The target is the Surface-adhesin protein E-like domain-containing protein from Pseudomonadota.

Target sequence: MHKIFYLSVFFFLFPSHVFSEWNVIAENEEAKIFVDPGSIRKVDKGVKSIWALKNFKKDNRKINSRQFKLEFDCENDEFRRMIRVSFSGHFSSGLPIKDYFKPEDWRSIDDDELFKALFQKTCKKIN

Starting minibinder: MSKSEKLDELIEENIEEIKEFLKKYNLYKNSEQLDEIMSVVQSLIIFFFNRGVLDDDELVEYVRESAPDLSEEEAKLIVKILKKLFKERGIIQ

Here is the predicted structure of the unmutated complex.
């Protein structure tokens, strides 16, 4: 096995070029939410999906980022997580950590301040 | 096409193909185990899409730790199929 190039290549320390066009959309004391605005898809009447990255601020965690596929019900102000992968490193770097995740039931956007902010962007509410 | 649209396609195309493979070769005992294996597979699709790198022994170990009822041979077969599909799709060089 040629191990000369894997760990010395700077791309493995920061895989952010996969996320280079992702925007910070929400932030609190624990994490930033990055989104790929080009990933918004209509998946049903009034329902949109989007890919997001929750990137935790502190380095003393076992899980330092989570990548999600979210669905938003723009008519009923609800969300659900369809895919979640937890990573040991920031920006989805490092090994995926075992995460017994199943697609969730719909719940109110009022239950999560960060995903509420993402909902407003994804659903482009008309005032 | 955005990078995340490509990831959606990779997941959709590979998940069903791998599920059919697992069924064809009886690589699971019940629906709960199948769901567990497919969750591991989904995580690995995303890992390789994000340009994750591990050698085959490390990947087999990861699969076995994450789906502990798999034998070493079953895990090796799953890893082999995943890597072949990813090479065909241009995710792994």
């Amino acid at each position: 096995m040629h191990k000369i190039f894997y760990l010395s290549v700077f791309f493995f320390l920061f895989p952010s070029h996969v996320f280079s066009e992702w925007n910070v959309i929400a932030e609190n004391e624990e994490a930033k939410i990055f989104v790929d605005p080009g990933s918004i898809r209509k998946v049903d009447k009034g329902v949109k999906s989007i890919w997001a990255l929750k990137n935790f601020k502190k380095d003393n965690r076992k899980i330092n980022s989570r990548q999600f596929k979210l669905e938003f019900d723009c008519e009923n102000d609800e969300f659900r997580r369809m895919i979640r992968v937890s990573f040991s490193g920031h920006f989805s770097s490092g090994l995926p950590i075992k995460d017994y995740f199943k697609p969730e039931d719909w719940r109110s956007i009022d239950d999560d301040e960060l995903f509420k902010a993402l909902f407003q962007k994804t659903c482009k509410k008309i005032n | 096409m955005s990078k995340s649209e490509k990831l959606d396609e990779l997941i959709e195309e590979n998940i069903e193909e791998i599920k059919e493979f697992l069924k064809k070769y009886n690589l699971y005992k019940n629906s709960e185990q199948l769901d567990e294996i497919m969750s591991v597979v989904q995580s690995l699709i995303i890992f390789f899409f994000n340009r994750g790198v591990l050698d085959d022994d490390e990947l087999v170990e990861y699969v076995r730790e994450s789906a502990p009822d798999l034998s070493e041979e079953e895990a090796k077969l799953i890893v082999k199929i995943l890597k072949k599909l990813f090479k065909e799709r241009g995710i792994i060089q």

Every structure and outcome we discuss comes from computation, and none from measurement.

## Candidate 1

We begin with D8->G, in the binder's first helix. The aspartate forms salt bridges with target R41 and K69 and hydrogen-bonds to target W51. What happens to predicted binding is that it falls sharply. No reliable bound arrangement emerges, probably because glycine gives up those interactions and loosens the helix.

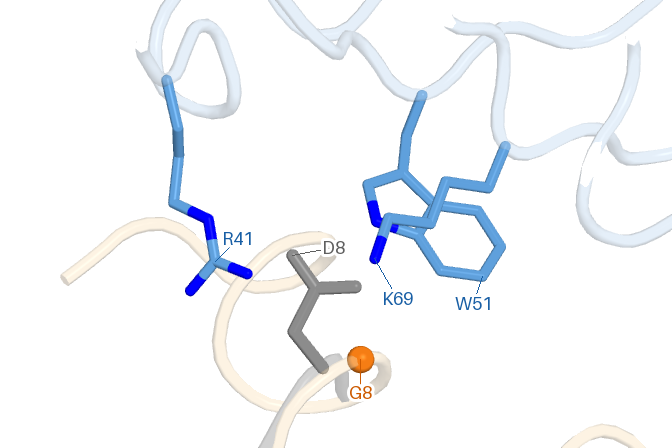
D8->G beside target R41, W51 and K69, with the old side chain gray, the new residue orange and target residues blue. Dashes in these pictures mark polar contacts in a single prediction; the discussion ignores those that don't recur across predictions.

## Candidate 2

Next is I46->V, in helix 2, where isoleucine rests against target W51 and V85. Here the edit raises predicted binding, giving us a new incumbent. Valine keeps both partners, while binder S43 reaches target V85 and binder F47 reaches target F87, though a salt bridge to target K98 goes. The smaller side chain may let the helix settle closer.

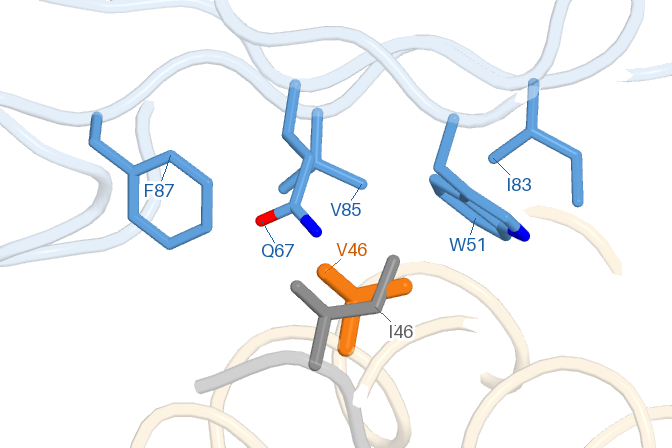
I46->V among target W51, I83, V85 and F87.

## Candidate 3

Now take F47->H + E65->D. In helix 2, F47 lies against target F87 and P96; in helix 3, E65 grazes target K98 and Y100. Carrying both edits, the binder is predicted to bind worse than the incumbent. Histidine keeps the same partners and aspartate still grazes K98, so the contacts offer little explanation.

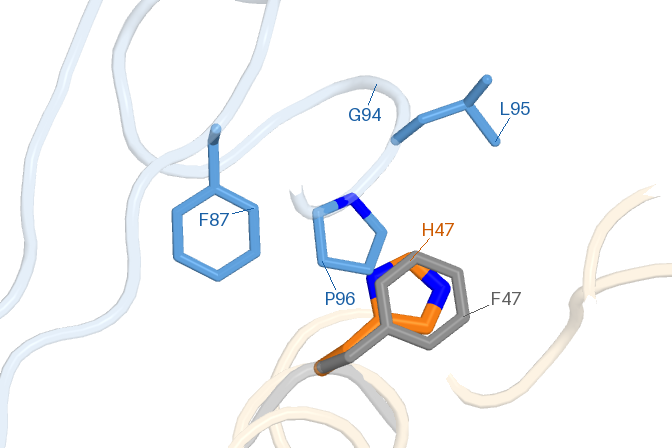
F47->H near target F87, L95 and P96.

## Candidate 4

Consider S4->V + D8->Y + N50->H. The original residues hydrogen-bond to target D36, W51 and Q67 respectively, and D8 also supplies salt bridges. Introduced into the incumbent, these edits produce a large loss in computed binding. The binder cannot be placed with confidence. Disrupted polar pairing is a plausible cause, but we cannot single out an edit.

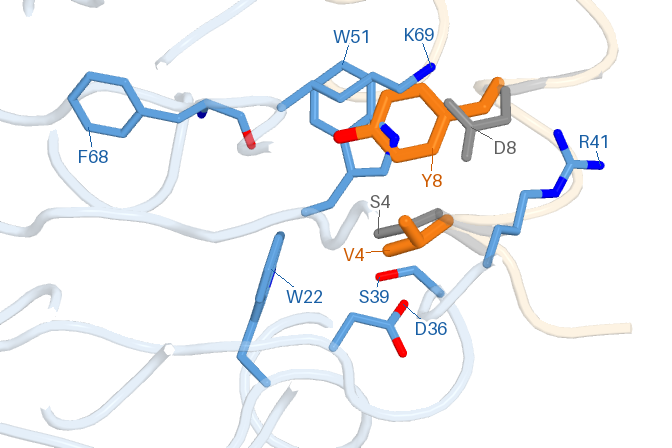
S4->V + D8->Y laid onto the earlier pose, near target D36, R41, W51 and K69.

## Candidate 5

With S2->A + E5->D + L7->R, we edit the binder's N-terminal end. S2 hydrogen-bonds to target D36, E5 skims target G38, S39 and R41, and L7 leans on target W51. What happens to modelled binding is that it drops steeply. No dependable complex appears, perhaps partly because a charged arginine replaces leucine's nonpolar cover for the tryptophan.

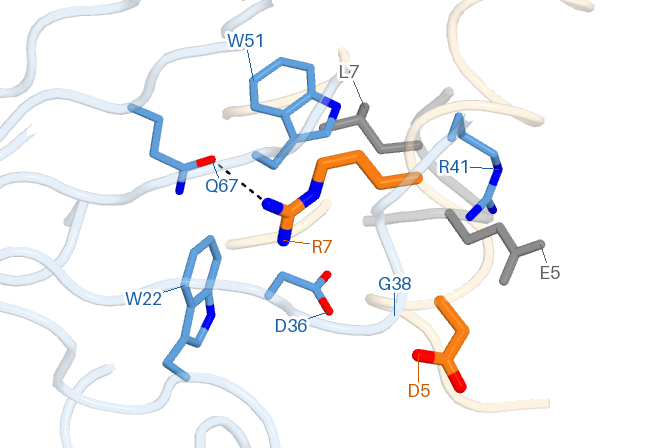
L7->R + E5->D near target D36, G38, R41 and W51.

## Candidate 6

I11->V shortens a helix 1 residue that touches target W51. Here the edit lowers predicted binding. Valine only brushes target I83, and binder D8 also loses its packing against W51. Although binder E12 gains a salt bridge to target K69, the position seems to need isoleucine's reach.

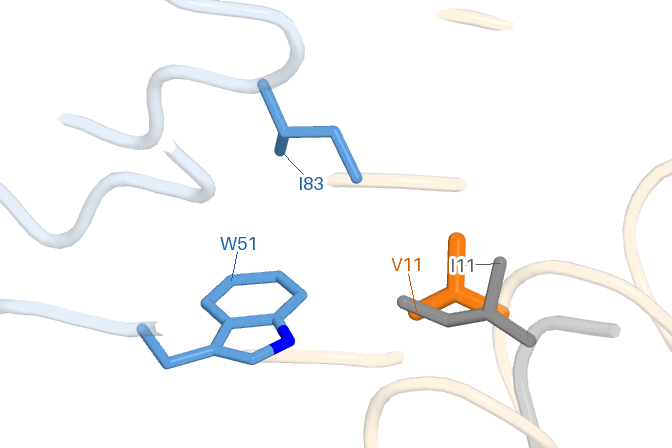
I11->V beside target W51 and I83.

## Candidate 7

Now S2->L + V46->R + N50->Y. Binder S2 and N50 hydrogen-bond to target D36 and Q67 respectively, while V46 sits against target W51 and V85. Carrying these edits, the binder is expected to bind far worse than the incumbent. Its placement becomes uncertain. All three side chains grow, so crowding is plausible, as is a cost for burying arginine's charge.

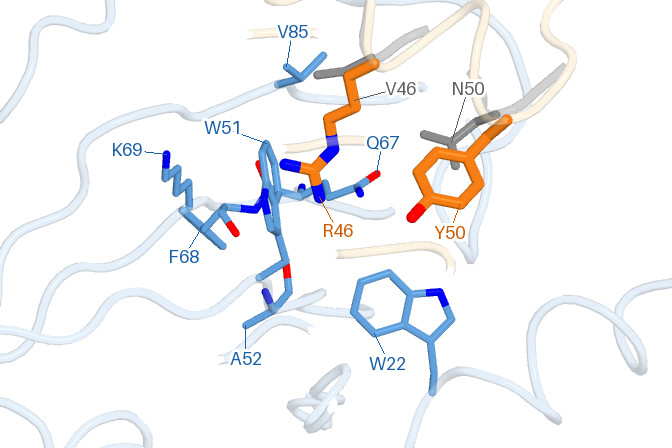
V46->R + N50->Y laid onto the earlier pose, near target W51, Q67 and V85.

## Candidate 8

In E5->Y + V46->N + S66->E, binder E5 lightly touches the region around target R41, V46 meets target W51 and V85, and S66 grazes target K98. Introduced into the incumbent, the set produces a large predicted loss in binding. We get no trustworthy pose. A polar asparagine on a nonpolar patch is one suspect, though either companion could contribute.

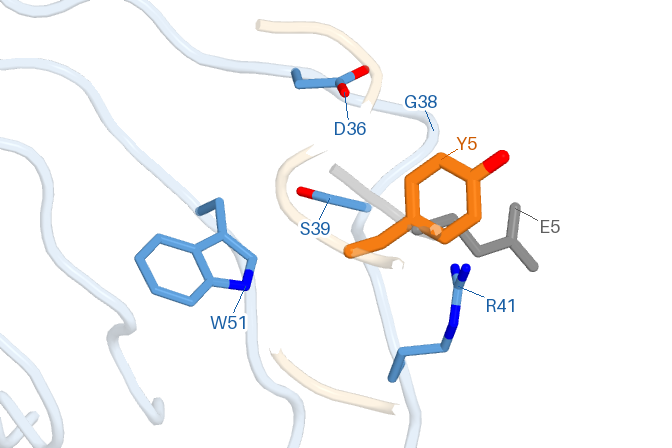
E5->Y near target G38, S39 and R41.

## Candidate 9

Next comes E9->I + N50->M. Binder E9, in helix 1, just reaches target R41; N50, in helix 2, hydrogen-bonds to target Q67 and touches target S92. What happens to computed binding is that it plunges. Isoleucine finds no lasting partner, methionine meets Q67 without the hydrogen bond, and the binder shifts, losing contacts with target D36 and G38. The missing amide may have helped align it.

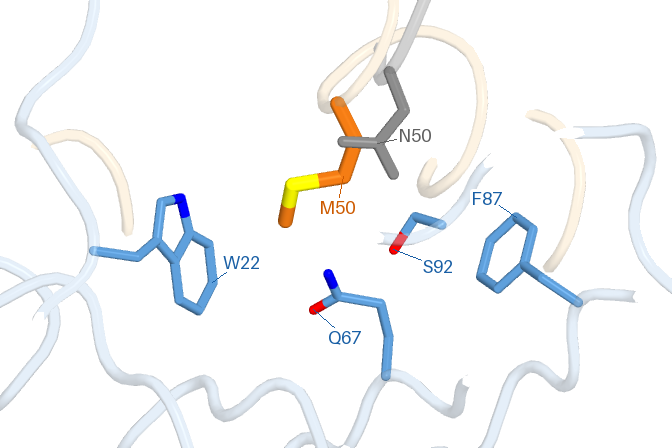
N50->M among target W22, Q67, F87 and S92.

## Candidate 10

N50->Q lengthens that same side chain, the partner of target Q67 and S92, by one carbon. Here the edit lowers modelled binding. Glutamine keeps both the hydrogen bond and the S92 contact, so the contacts don't explain the loss. Perhaps the longer chain is costlier to hold in place.

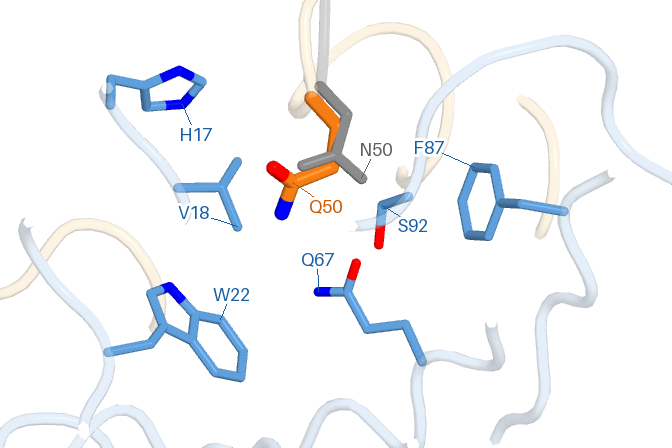
N50->Q near target W22, Q67, F87 and S92.

## Candidate 11

What about L7->M + V46->L? Both binder residues adjoin target W51, and V46 also meets target V85. Carrying the pair, the binder is predicted to bind far worse than the incumbent. Those contacts survive and L46 adds target Q67, but binder F47 trades target F87 for L95. Extra bulk may reseat helix 2, which would fit valine's advantage over isoleucine, though methionine could share the blame.

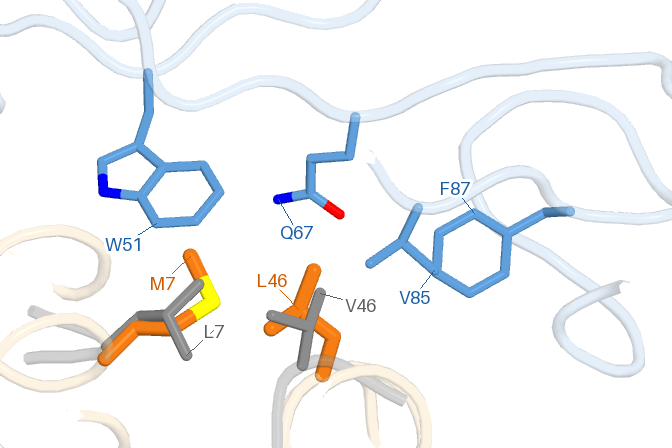
V46->L + L7->M among target W51, Q67, V85 and F87.

## Candidate 12

E5->I + E65->D replaces two peripheral binder glutamates, one skimming target G38, S39 and R41, the other target K98 and Y100. Introduced into the incumbent, they produce essentially no net change in predicted binding, and we keep neither. Isoleucine settles against S39 and R41, while aspartate has no persistent contact. Small gains and losses may cancel.

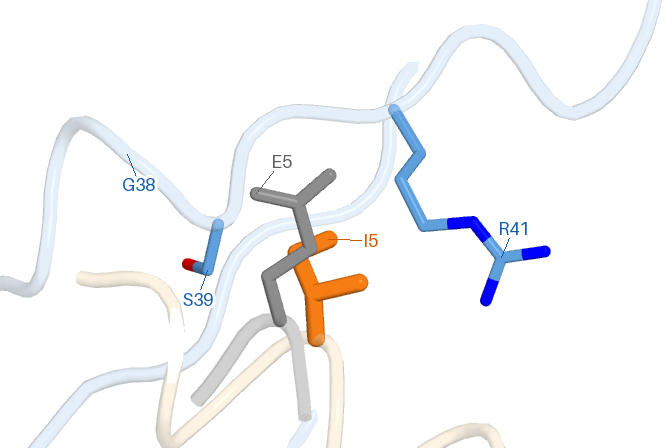
E5->I beside target G38, S39 and R41.

## Candidate 13

Now S4->N + E65->D + S66->V. Binder S4 hydrogen-bonds to target D36 and touches target W51, while E65 and S66 only graze target K98. What happens to predicted binding is that it goes up, and all three edits join the incumbent.

Asparagine keeps serine's partners, reaches target W22 and hydrogen-bonds to target Q67. In helix 3, D65 and V66 close against K98, with D65 making a backbone hydrogen bond. Either region, or both, could account for the gain.

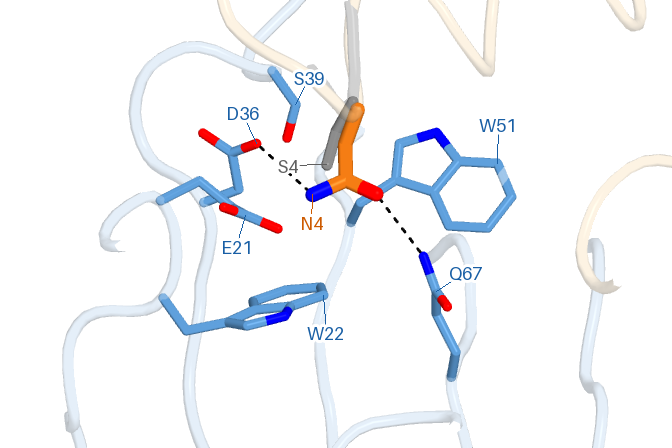
S4->N among target W22, D36, W51 and Q67.

## Candidate 14

In E5->Q + D35->E, binder E5 still skims target G38, S39 and R41, while D35, in helix 2, has no regular partner on the target. Here the pair raises computed binding, and we carry both forward. Glutamine lies against R41, and E35 stays out of steady contact. That hints at position 5, but neither edit is tested alone.

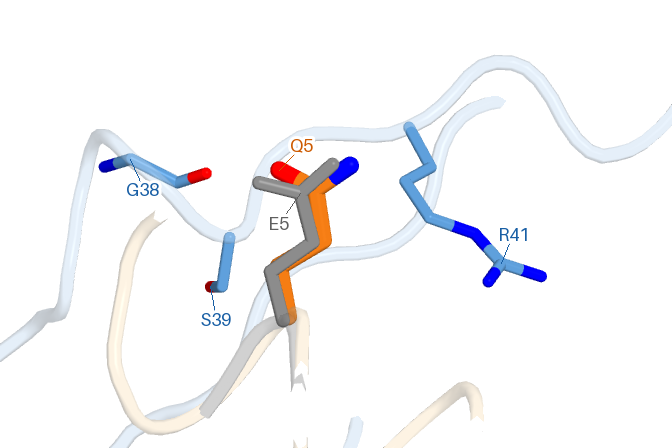
E5->Q beside target G38, S39 and R41.

## Candidate 15

We return to F47->H, now alone, where the binder's ring meets target F87 and P96. Carrying it, the binder is predicted to bind about like the incumbent, which stays. Histidine holds both partners, though binder I11 loses target I83. Another flat ring apparently serves here. Since D65 is already present, the earlier loss with this pairing may depend on the surrounding sequence.

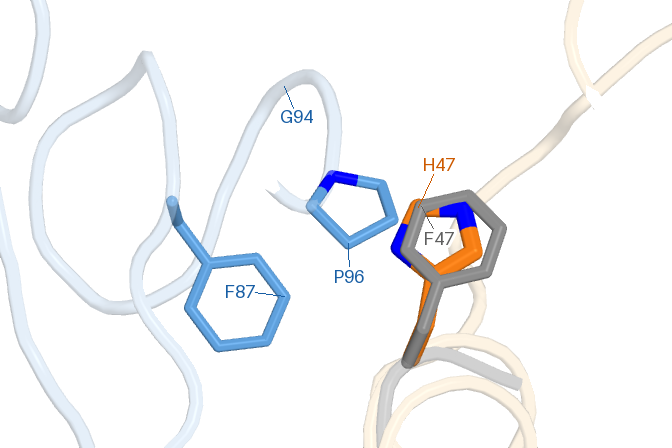
F47->H beside target F87, G94 and P96.

## Candidate 16

Q5->N shortens the binder amide lying against target R41. Introduced into the incumbent, it produces a large loss in modelled binding. Asparagine leaves R41 and hydrogen-bonds to the backbone of target G38, while binder S2 and N4 lose backbone hydrogen bonds with target S39 and D36 respectively. The new bond seems to come at its neighbours' expense.

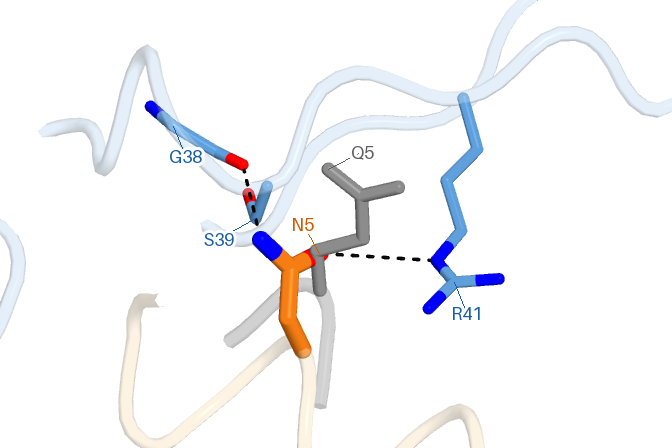
Q5->N beside target G38, S39 and R41.

## Candidate 17

Y62->H changes a helix 3 ring resting on target P96 and I97. Here the edit lowers predicted binding. Histidine touches target K98 instead, and contacts rearrange elsewhere: some form, but binder V46 loses target F87 and binder L54 loses target L95. Tyrosine's larger ring probably covers this target loop better.

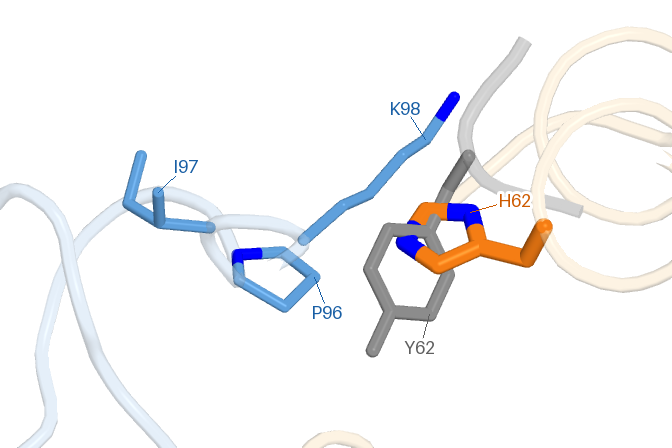
Y62->H beside target P96, I97 and K98.

## What this target wants

The best design is candidate 14, predicted to bind far better than the start. It carries S4->N + E5->Q + D35->E + I46->V + E65->D + S66->V.

Final sequence: MSKNQKLDELIEENIEEIKEFLKKYNLYKNSEQLEEIMSVVQSLIVFFFNRGVLDDDELVEYVRDVAPDLSEEEAKLIVKILKKLFKERGIIQ

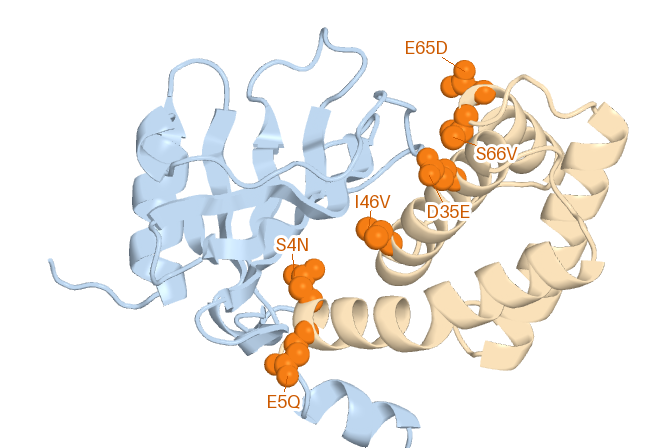
The final complex, with the target pale blue, the binder pale orange and the changed side chains as orange spheres.

In binder helix 1, the predictions favor nonpolar L7 and I11 against target W51, beside an acidic D8 paired with target R41 and K69. Small polar residues at binder positions 2 and 4 hydrogen-bond around target D36, and position 5 prefers glutamine to asparagine.

In helix 2, they favor a compact valine at 46 against target V85 and F87, a flat ring at 47, and asparagine at 50 for target Q67. In helix 3, they favor tyrosine at 62 over target P96 and I97. Binder D65 and V66 meet target K98, though their benefit appears only together with N4.

The predictions argue against removing the acid at 8, shortening 5 or 11, lengthening 50 or shrinking the ring at 62. Every combination with a larger or polar residue at 46 also fares badly. Above all, they favor the right length of side chain, since a single carbon can move predicted binding either way.